Side-chain replacements in a minibinder against dihydrofolate reductase

A loop tryptophan marks one edge of the binding site on this Bacillaceae dihydrofolate reductase, the enzyme that reduces dihydrofolate to tetrahydrofolate. The rest of the site combines leucines, prolines and phenylalanines with many charged side chains.

Target sequence: MISLIAAHGRDFVIGKDNWMPWELPRDLQFFKNKTLGKTIVMGRKTFESFKKPLKDRHHIVLTRQTDFTYPGVDVYHDIDTLKHVLKARHDEIMVIGGGEIYEQFLPIADRLYITYIDAAFLGDTYFPNYREAGFVETLKKQGIKDSDNQYDYYFIQYDRQ

Starting minibinder, 81 residues: MVEELLEEFYRIEEPTFEEARRYAELLAEELLREGASLREVARTAFRVLKWLVQFNSDEEADEEAIEAMLEVQREYREALQ

The predicted pose of the binder on its target:
């Protein structure tokens, strides 16, 4: 089962600097809870943003850099090979980005976990427009709203029909 | 020095919330002494707390870190008023 997980603002912006003002501490917890103990798939830039592999998750990095290696990380250079390998799996595989990786996997994804942030942000990276990609909303939960939240946000699950 | 404090913190293999809090406070003091903007101070505190959540196994520490990050956001917004 292939799932995408992302937070995006209005117009599908997934951010430029992953900090304030749009960073949601509750989303960090949600992300950890959804990915912990699973295989996570990402591009090289996303992997390098972590400084090291995230705890208790198996990392798959897709990159055109043929000399990229990291101990304990599975590296792929061909998207079709990776898709074939992942489709043969029986567990939930979490695709965590970035933008190019989301675009490559959206057509074969079974599920989307979207944290929707109802605000406009500046950015140069986008989540692919999934509105006409055959997904239906199966769960929507408003994020905890308190006096300290700057933004309305929602945890939304989409399943492919 | 800011960079040295960050590197000391990053070397802790499984940091505790108390360690992350202590380094965030030390970094904030050093940044303010160097004349850093409120935005840079807030960003640095966030980086330390986020790193804690990413690299520990303690669910209670995660909840403490999340609450601290929300406080950083509140203080930053209030300072802009």
């Amino acid at each position: 089962m292939i799932s995408l997980i992302a937070a995006h603002g209005r117009d599908f912006v997934i951010g430029k600097d992953n900090w304030m003002p749009w960073e949601l501490p509750r989303d960090l917890q949600f992300f950890k809870n959804k990915t912990l103990g699973k295989t996570i798939v990402m591009g090289r830039k996303t992997f390098e943003s972590f400084k090291k592999p995230l705890k208790d998750r198996h990392h798959i990095v897709l990159t055109r850099q043929t000399d990229f290696t990291y101990p304990g990380v599975d590296v792929y250079h061909d998207i079709d090979t990776l898709k074939h390998v992942l489709k043969a799996r029986h567990d939930e595989i979490m695709v965590i980005g970035g933008g190019e990786i989301y675009e490559q996997f959206l057509p074969i994804a079974d599920r989307l976990y979207i944290t929707y942030i109802d605000a406009a942000f500046l950015g140069d990276t986008y989540f692919p427009n999934y509105r006409e990609a055959g997904f239906v909303e199966t769960l929507k939960k408003q994020g905890i709203k308190d006096s300290d939240n700057q933004y309305d946000y929602y945890f939304i699950q989409y399943d492919r029909q | 020095m800011v960079e040295e404090l960050l590197e000391e913190f990053y070397r802790i293999e499984e940091p505790t919330f108390e360690e992350a809090r202590r380094y965030a406070e030390l970094l904030a003091e050093e940044l303010l002494r160097e004349g850093a903007s409120l935005r840079e101070v807030a960003r640095t505190a966030f980086r330390v707390l986020k790193w804690l959540v990413q690299f520990n196994s303690d669910e209670e520490a995660d909840e403490e870190a999340i609450e601290a990050m929300l406080e950083v956001q509140r203080e930053y917004r209030e300072a802009l008023q």

All structures and outcomes described here were computed, and no affinity was measured.

In the starting model, binder helix 3 ran from target W19 past E23 and L28 to the loop carrying K52, L54 and K55. Helix 4 covered target P25 and its neighbours and reached D148. Each step was made on the baseline, the best design up to that point, and compared with it.

1. F55->V came out about level with the baseline in the prediction and was not kept. The phenylalanine, in helix 3, had rested against target K52 and L54, whereas valine only grazed target K55. Those ring contacts therefore appeared to contribute little overall.

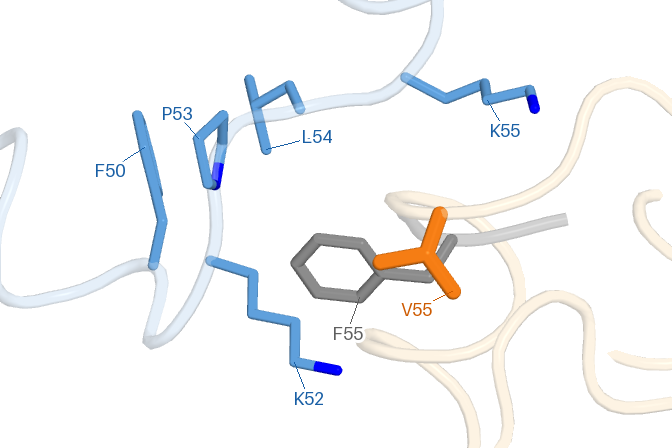
F55->V near target K52, L54 and K55, with the old side chain gray, the new one orange and target residues blue. Dashes in these pictures mark polar contacts in a single prediction; the text follows the consensus of the predictions, so the two can differ.

2. N56->L with S57->E came out far behind. In the loop after helix 3, leucine kept the backbone hydrogen bond to target K32, and glutamate formed a salt bridge with target K55, which serine had only brushed. However, binder F46 left target P25 and binder F55 left target L54, so the new charge pair may have come at the cost of fit elsewhere.

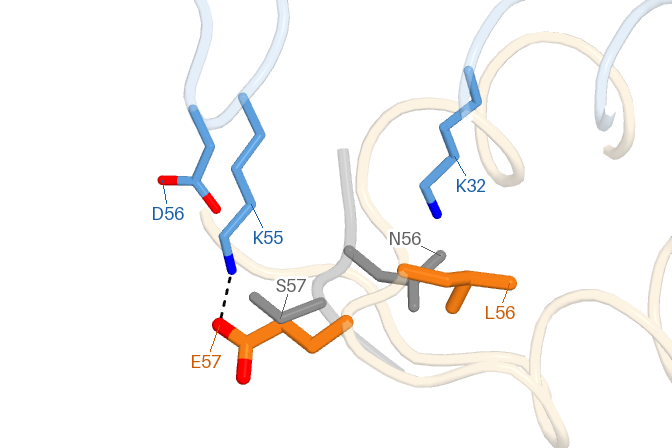
N56->L and S57->E beside target K32, K55 and D56.

3. E13->Y and F46->A together fell far behind in the prediction. Binder loop position 13 stayed at the margin of the interface. In helix 3, F46 had covered target E23 and P25, while alanine made no lasting contact. The lost packing was the likelier cause, although neither replacement was tried alone.

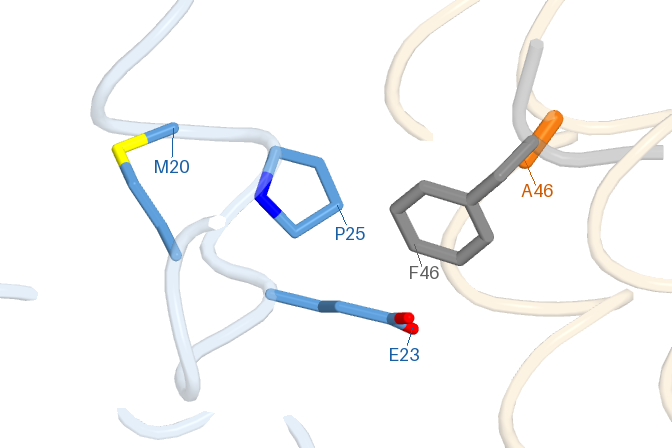
F46->A opposite target M20, E23 and P25.

4. Pairing N56->W with R74->Q put the design far behind. Tryptophan preserved the backbone bond to target K32. In helix 4, glutamine still lay against target D148 but lacked the charge for arginine's salt bridge. Binder Q54 and F55 also lost target L54, and new contacts along target F50 to K52 apparently did not compensate.

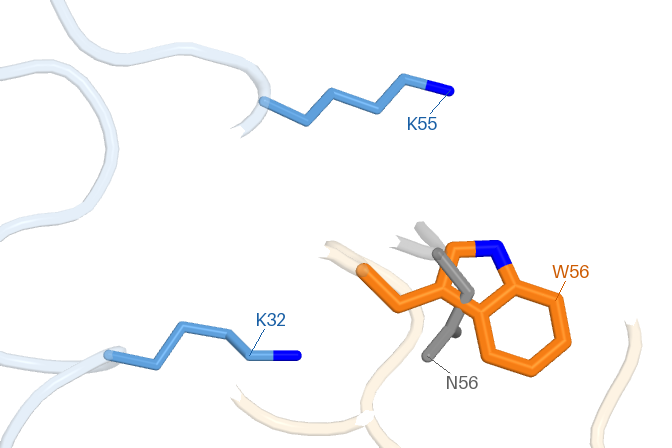
N56->W with target K32 and K55.

5. E13->R with I66->M also came out far behind. Arginine gave up a faint contact with target K52, while methionine in helix 4 met target P25, R26 and Q29 as isoleucine had. Nearby, binder F46 lost target P25 and binder M69 lost target L28. These modest shifts did not clearly explain so large a setback.

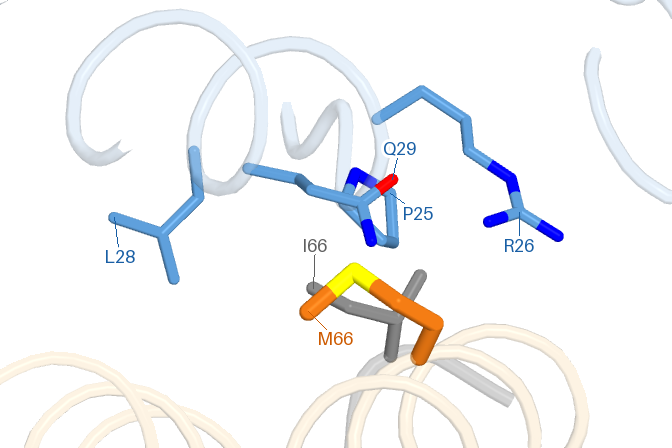
I66->M among target P25, R26, L28 and Q29.

6. E14->S, N56->W, L70->K and R74->K left the variant far behind, and it could not be placed reliably on the target. The original residues had supplied salt bridges to target K55 and D148, a backbone bond to K32 and nonpolar contact with P25. Without a dependable model, the loss could not be traced to any of them.

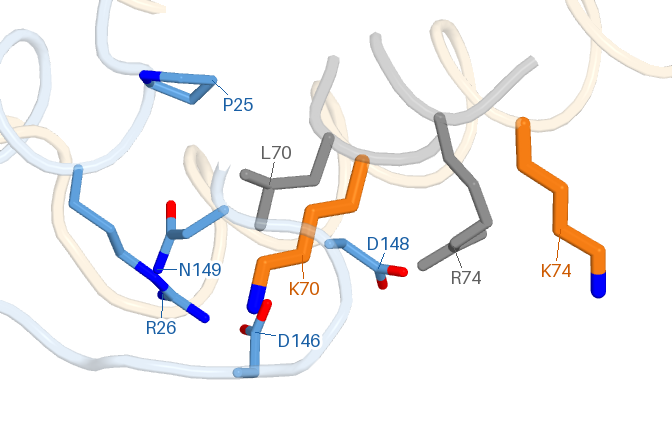
L70->K and R74->K, laid onto the baseline pose, near target P25, R26 and D148.

7. The combination K50->E, F55->Y, I66->S and M69->F came out far behind. Tyrosine added hydrogen bonds to the backbone of target K52 and P53, and serine bonded to target Q29. However, position 66 lost its packing, phenylalanine at 69 kept target P25 but missed L28, and position 50 in helix 3 lost its salt bridge with target E23. Putting an acid near that acid, while thinning the nonpolar cover, plausibly outweighed the new bonds.

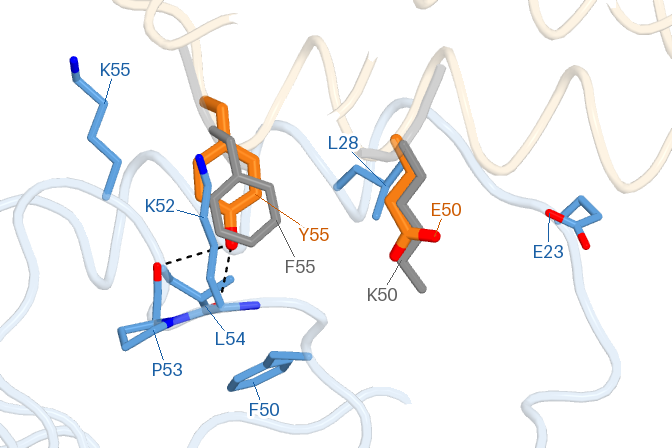
F55->Y and K50->E with target E23, L28, K52, P53 and L54.

8. With F46->L, K50->E, Q54->E and Y76->H, the prediction put the design far behind and gave no trustworthy arrangement of the complex. The replaced residues had contacted target M20, E23, P25, L28 and L54. Repulsion from target E23 was again possible, as was the cost of burying a carboxylate against target L54, but neither was isolated.

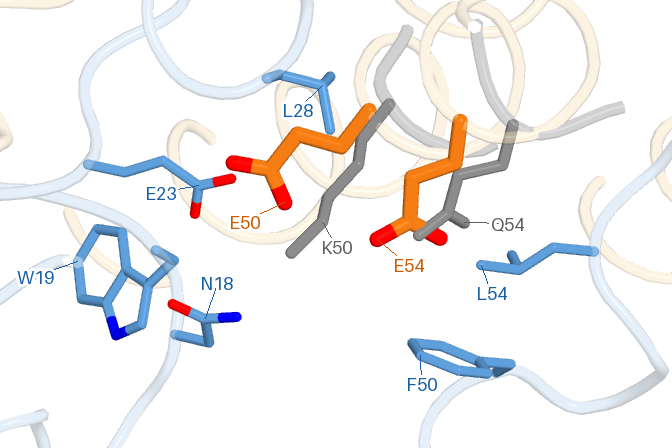
Q54->E and K50->E, superimposed on the baseline pose, with target E23, L28, F50 and L54.

9. W51->Q, F55->H, N56->H and Q73->Y came out far behind as a group, again without a reliable placement. Before the change, binder W51 and F55 had leaned on target K52, binder N56 had bonded to K32, and binder Q73 had bonded to the backbone of E23. Which alteration mattered remained unresolved.

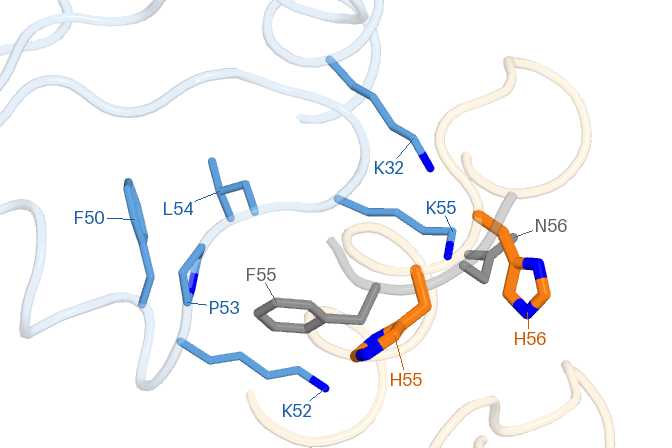
F55->H and N56->H, laid onto the baseline pose, near target K32, K52 and L54.

10. Q73->E alone came out behind. This helix 4 glutamine had sat against target M20 and P25 and hydrogen-bonded to the E23 backbone, whereas glutamate held no stable contact. Binder F46 and M69 also lost some packing. Glutamate has nearly the same shape but is charged and cannot donate a side-chain hydrogen bond, which suggested that the site favored the neutral amide.

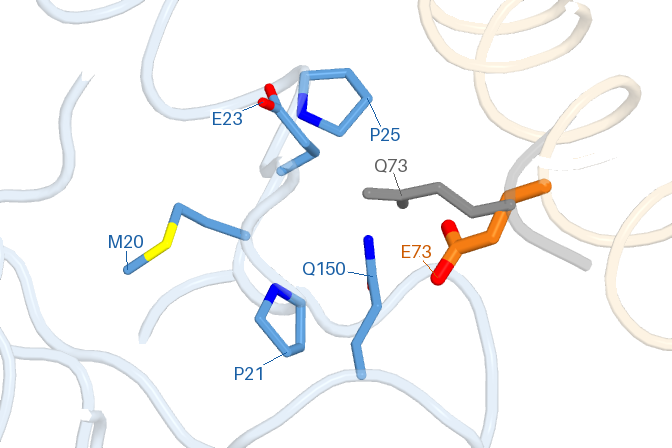
Q73->E beside target M20, E23 and P25.

11. F55->H, this time by itself, came out ahead in the prediction and became the baseline. Histidine stayed against target K52 but lost target L54, and binder I66 lost target R26, so the contacts did not explain the gain. A smaller, more polar ring may have suited this lysine-rich loop. Its presence in step 9 showed how a group can conceal a useful replacement.

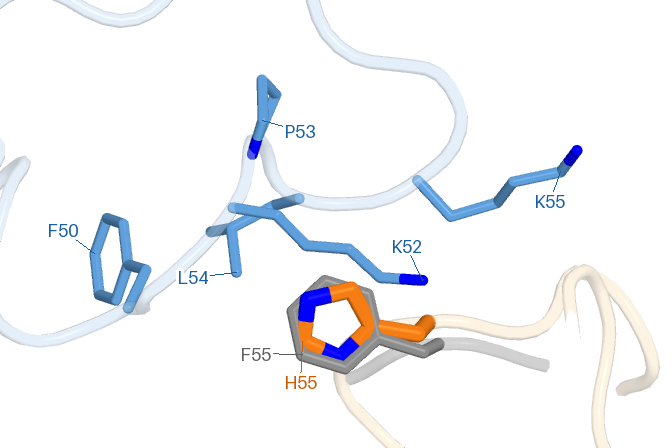
F55->H along the target stretch from F50 to K55.

12. Q54->L finished about even with the new baseline and was not carried forward. Leucine kept glutamine's contact with target L54 and its backbone bond to K55, while adding packing against target L28 and F31 and a backbone bond to R57. The nonpolar side chain matched these surroundings, yet broader contact brought no clear predicted advantage.

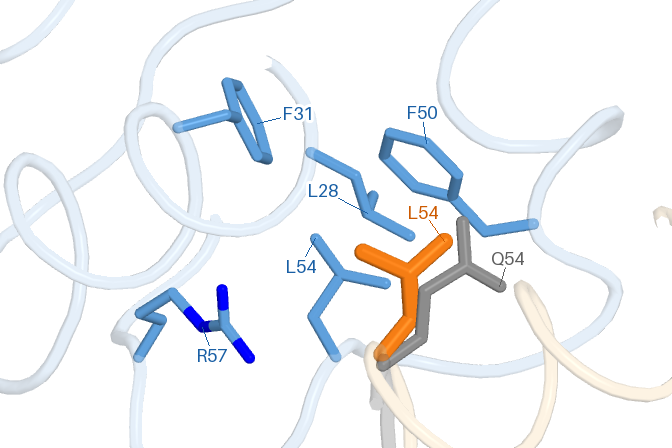
Q54->L among target L28, F31, F50, L54 and R57.

13. V53->A, combined with the reversal H55->F, came out far behind. Valine in helix 3 had pressed against target L28 and bonded through its backbone to K32, but alanine only skimmed them. Phenylalanine regained target L54, while binder Q54 lost its hold on target L54 and K55. Since the setback was larger than the gain in step 11, shortening the valine probably contributed.

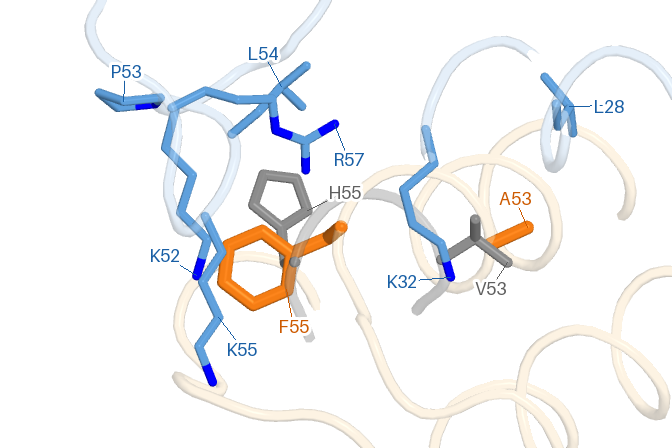
H55->F and V53->A with target L28, K32, K52 and L54.

14. K50->R and W51->H moved the design ahead, and both entered the baseline. In the preceding baseline, K50 had touched target L28 without its original salt bridge. Arginine kept that contact and restored the bridge to target E23, perhaps through its longer reach. Histidine retained target K52 but not K51, while the backbones of binder Y10 and I12 gained bonds to K52, possibly because the smaller ring left room. The credit could not be divided between the replacements.

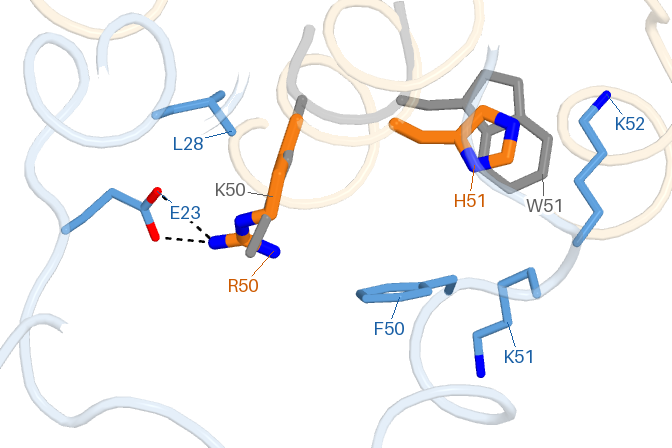
K50->R and W51->H near target E23, L28, K51 and K52.

15. N56->H came out behind in the prediction. The backbone bond to target K32 survived, as it had with leucine and tryptophan, but binder Q54 lost its contacts with target L28, F31 and R57. Asparagine readily adopts turn conformations and may have helped position the end of helix 3, consistent with every variant altered at 56 having fallen behind.

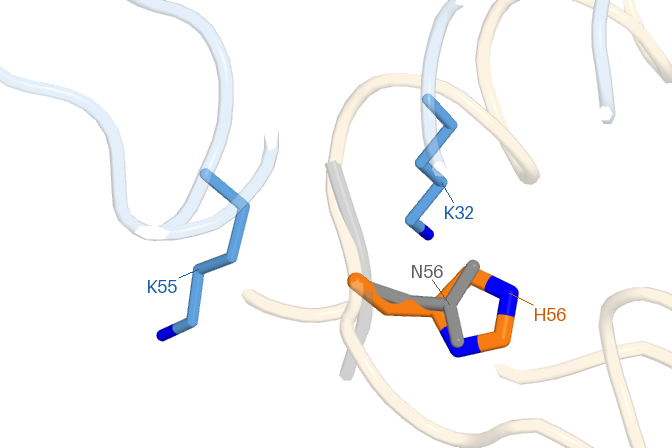
N56->H beside target K32 and K55.

16. D62->Y with Q73->N landed far behind, and the model of the complex was too uncertain to interpret. In helix 4, D62 had formed a salt bridge with target K32, and Q73 had reached the target E23 backbone. Tyrosine lacks the charge and asparagine is shorter than glutamine, so either attachment could have failed.

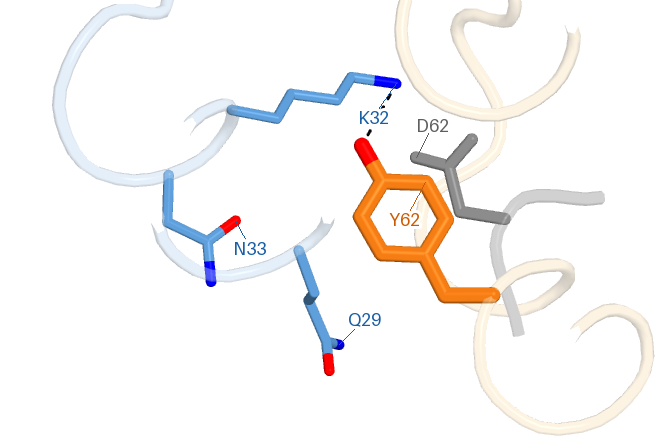
D62->Y near target Q29, K32 and N33.

17. F46->L, Q54->L, I66->Y and L70->E came out ahead and were all carried forward. Leucine at 46 maintained contact with target E23. Leucine at 54 gave up a side-chain hydrogen bond to target R57 but added target F50 to its contacts with L28, F31 and L54. Tyrosine extended the packing at 66 to target L28. Glutamate at 70 kept target P25, lost D146 and formed a salt bridge with target R26, as did binder E63. Fuller nonpolar contact and complementary charge probably both helped, although Q54->L alone had been neutral on an earlier baseline.

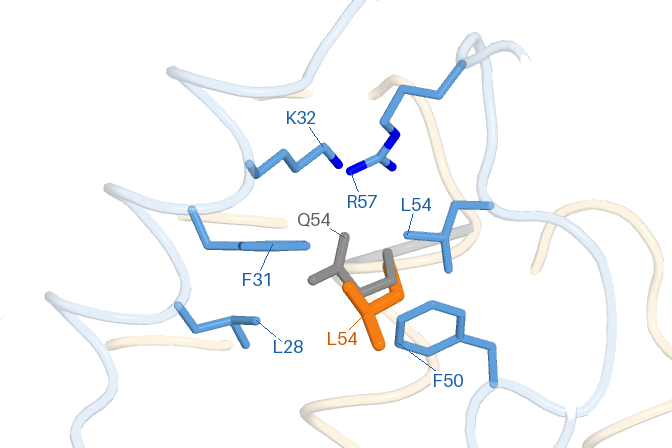
Q54->L with target L28, F31, K32, F50, L54 and R57.

18. The binder replacements L54->M and Y66->M came out behind. Methionine at 54 retained target F50 and L54 but lost L28, F31 and the backbone bond to K55. Binder positions 66 and 69 also lost target L28, and binder E70 left target P25. The flexible methionines seemed to cover this patch less well than a branched leucine and an aromatic ring.

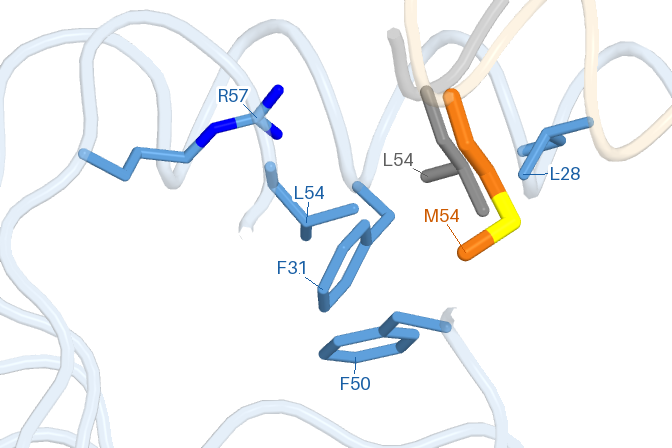
Binder L54->M among target L28, F31, F50, L54 and R57.

The best design was that of step 17, which came out far ahead of the start and had a confidently predicted interface. It carried F46->L, K50->R, W51->H, Q54->L, F55->H, I66->Y and L70->E.

Final sequence: MVEELLEEFYRIEEPTFEEARRYAELLAEELLREGASLREVARTALRVLRHLVLHNSDEEADEEAYEAMEEVQREYREALQ

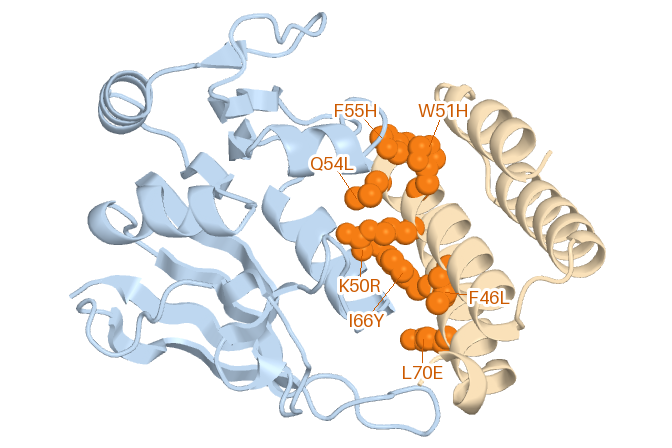
The whole final complex, with the target pale blue, the binder pale orange and side chains differing from the start as orange spheres.

The predictions favored a binder that covered the target's nonpolar P25, L28, F31, F50 and L54, using valine at 53, leucine at 54, tyrosine at 66 and methionine at 69. Around that patch they favored complementary charges: binder R50 against target E23, binder R74 against target D148, and acids at binder positions 14, 62, 63 and 70 facing target K55, K32 and R26. Histidines at binder 51 and 55 suited the lysine-rich target loop, and leucine sufficed at 46. The preferences for binder H55, N56 and Q73 rested on single replacements, while the others were inferred from groups or from modelled contacts.

The patterns to avoid, by the same predictions, were an acid at binder 50 or 73, alanine at 46 or 53, a bulkier residue at 56, loss of charge at 62 or 74, and methionine at 54 or 66. Added hydrogen bonds and salt bridges repeatedly failed to rescue designs that had lost part of their nonpolar packing.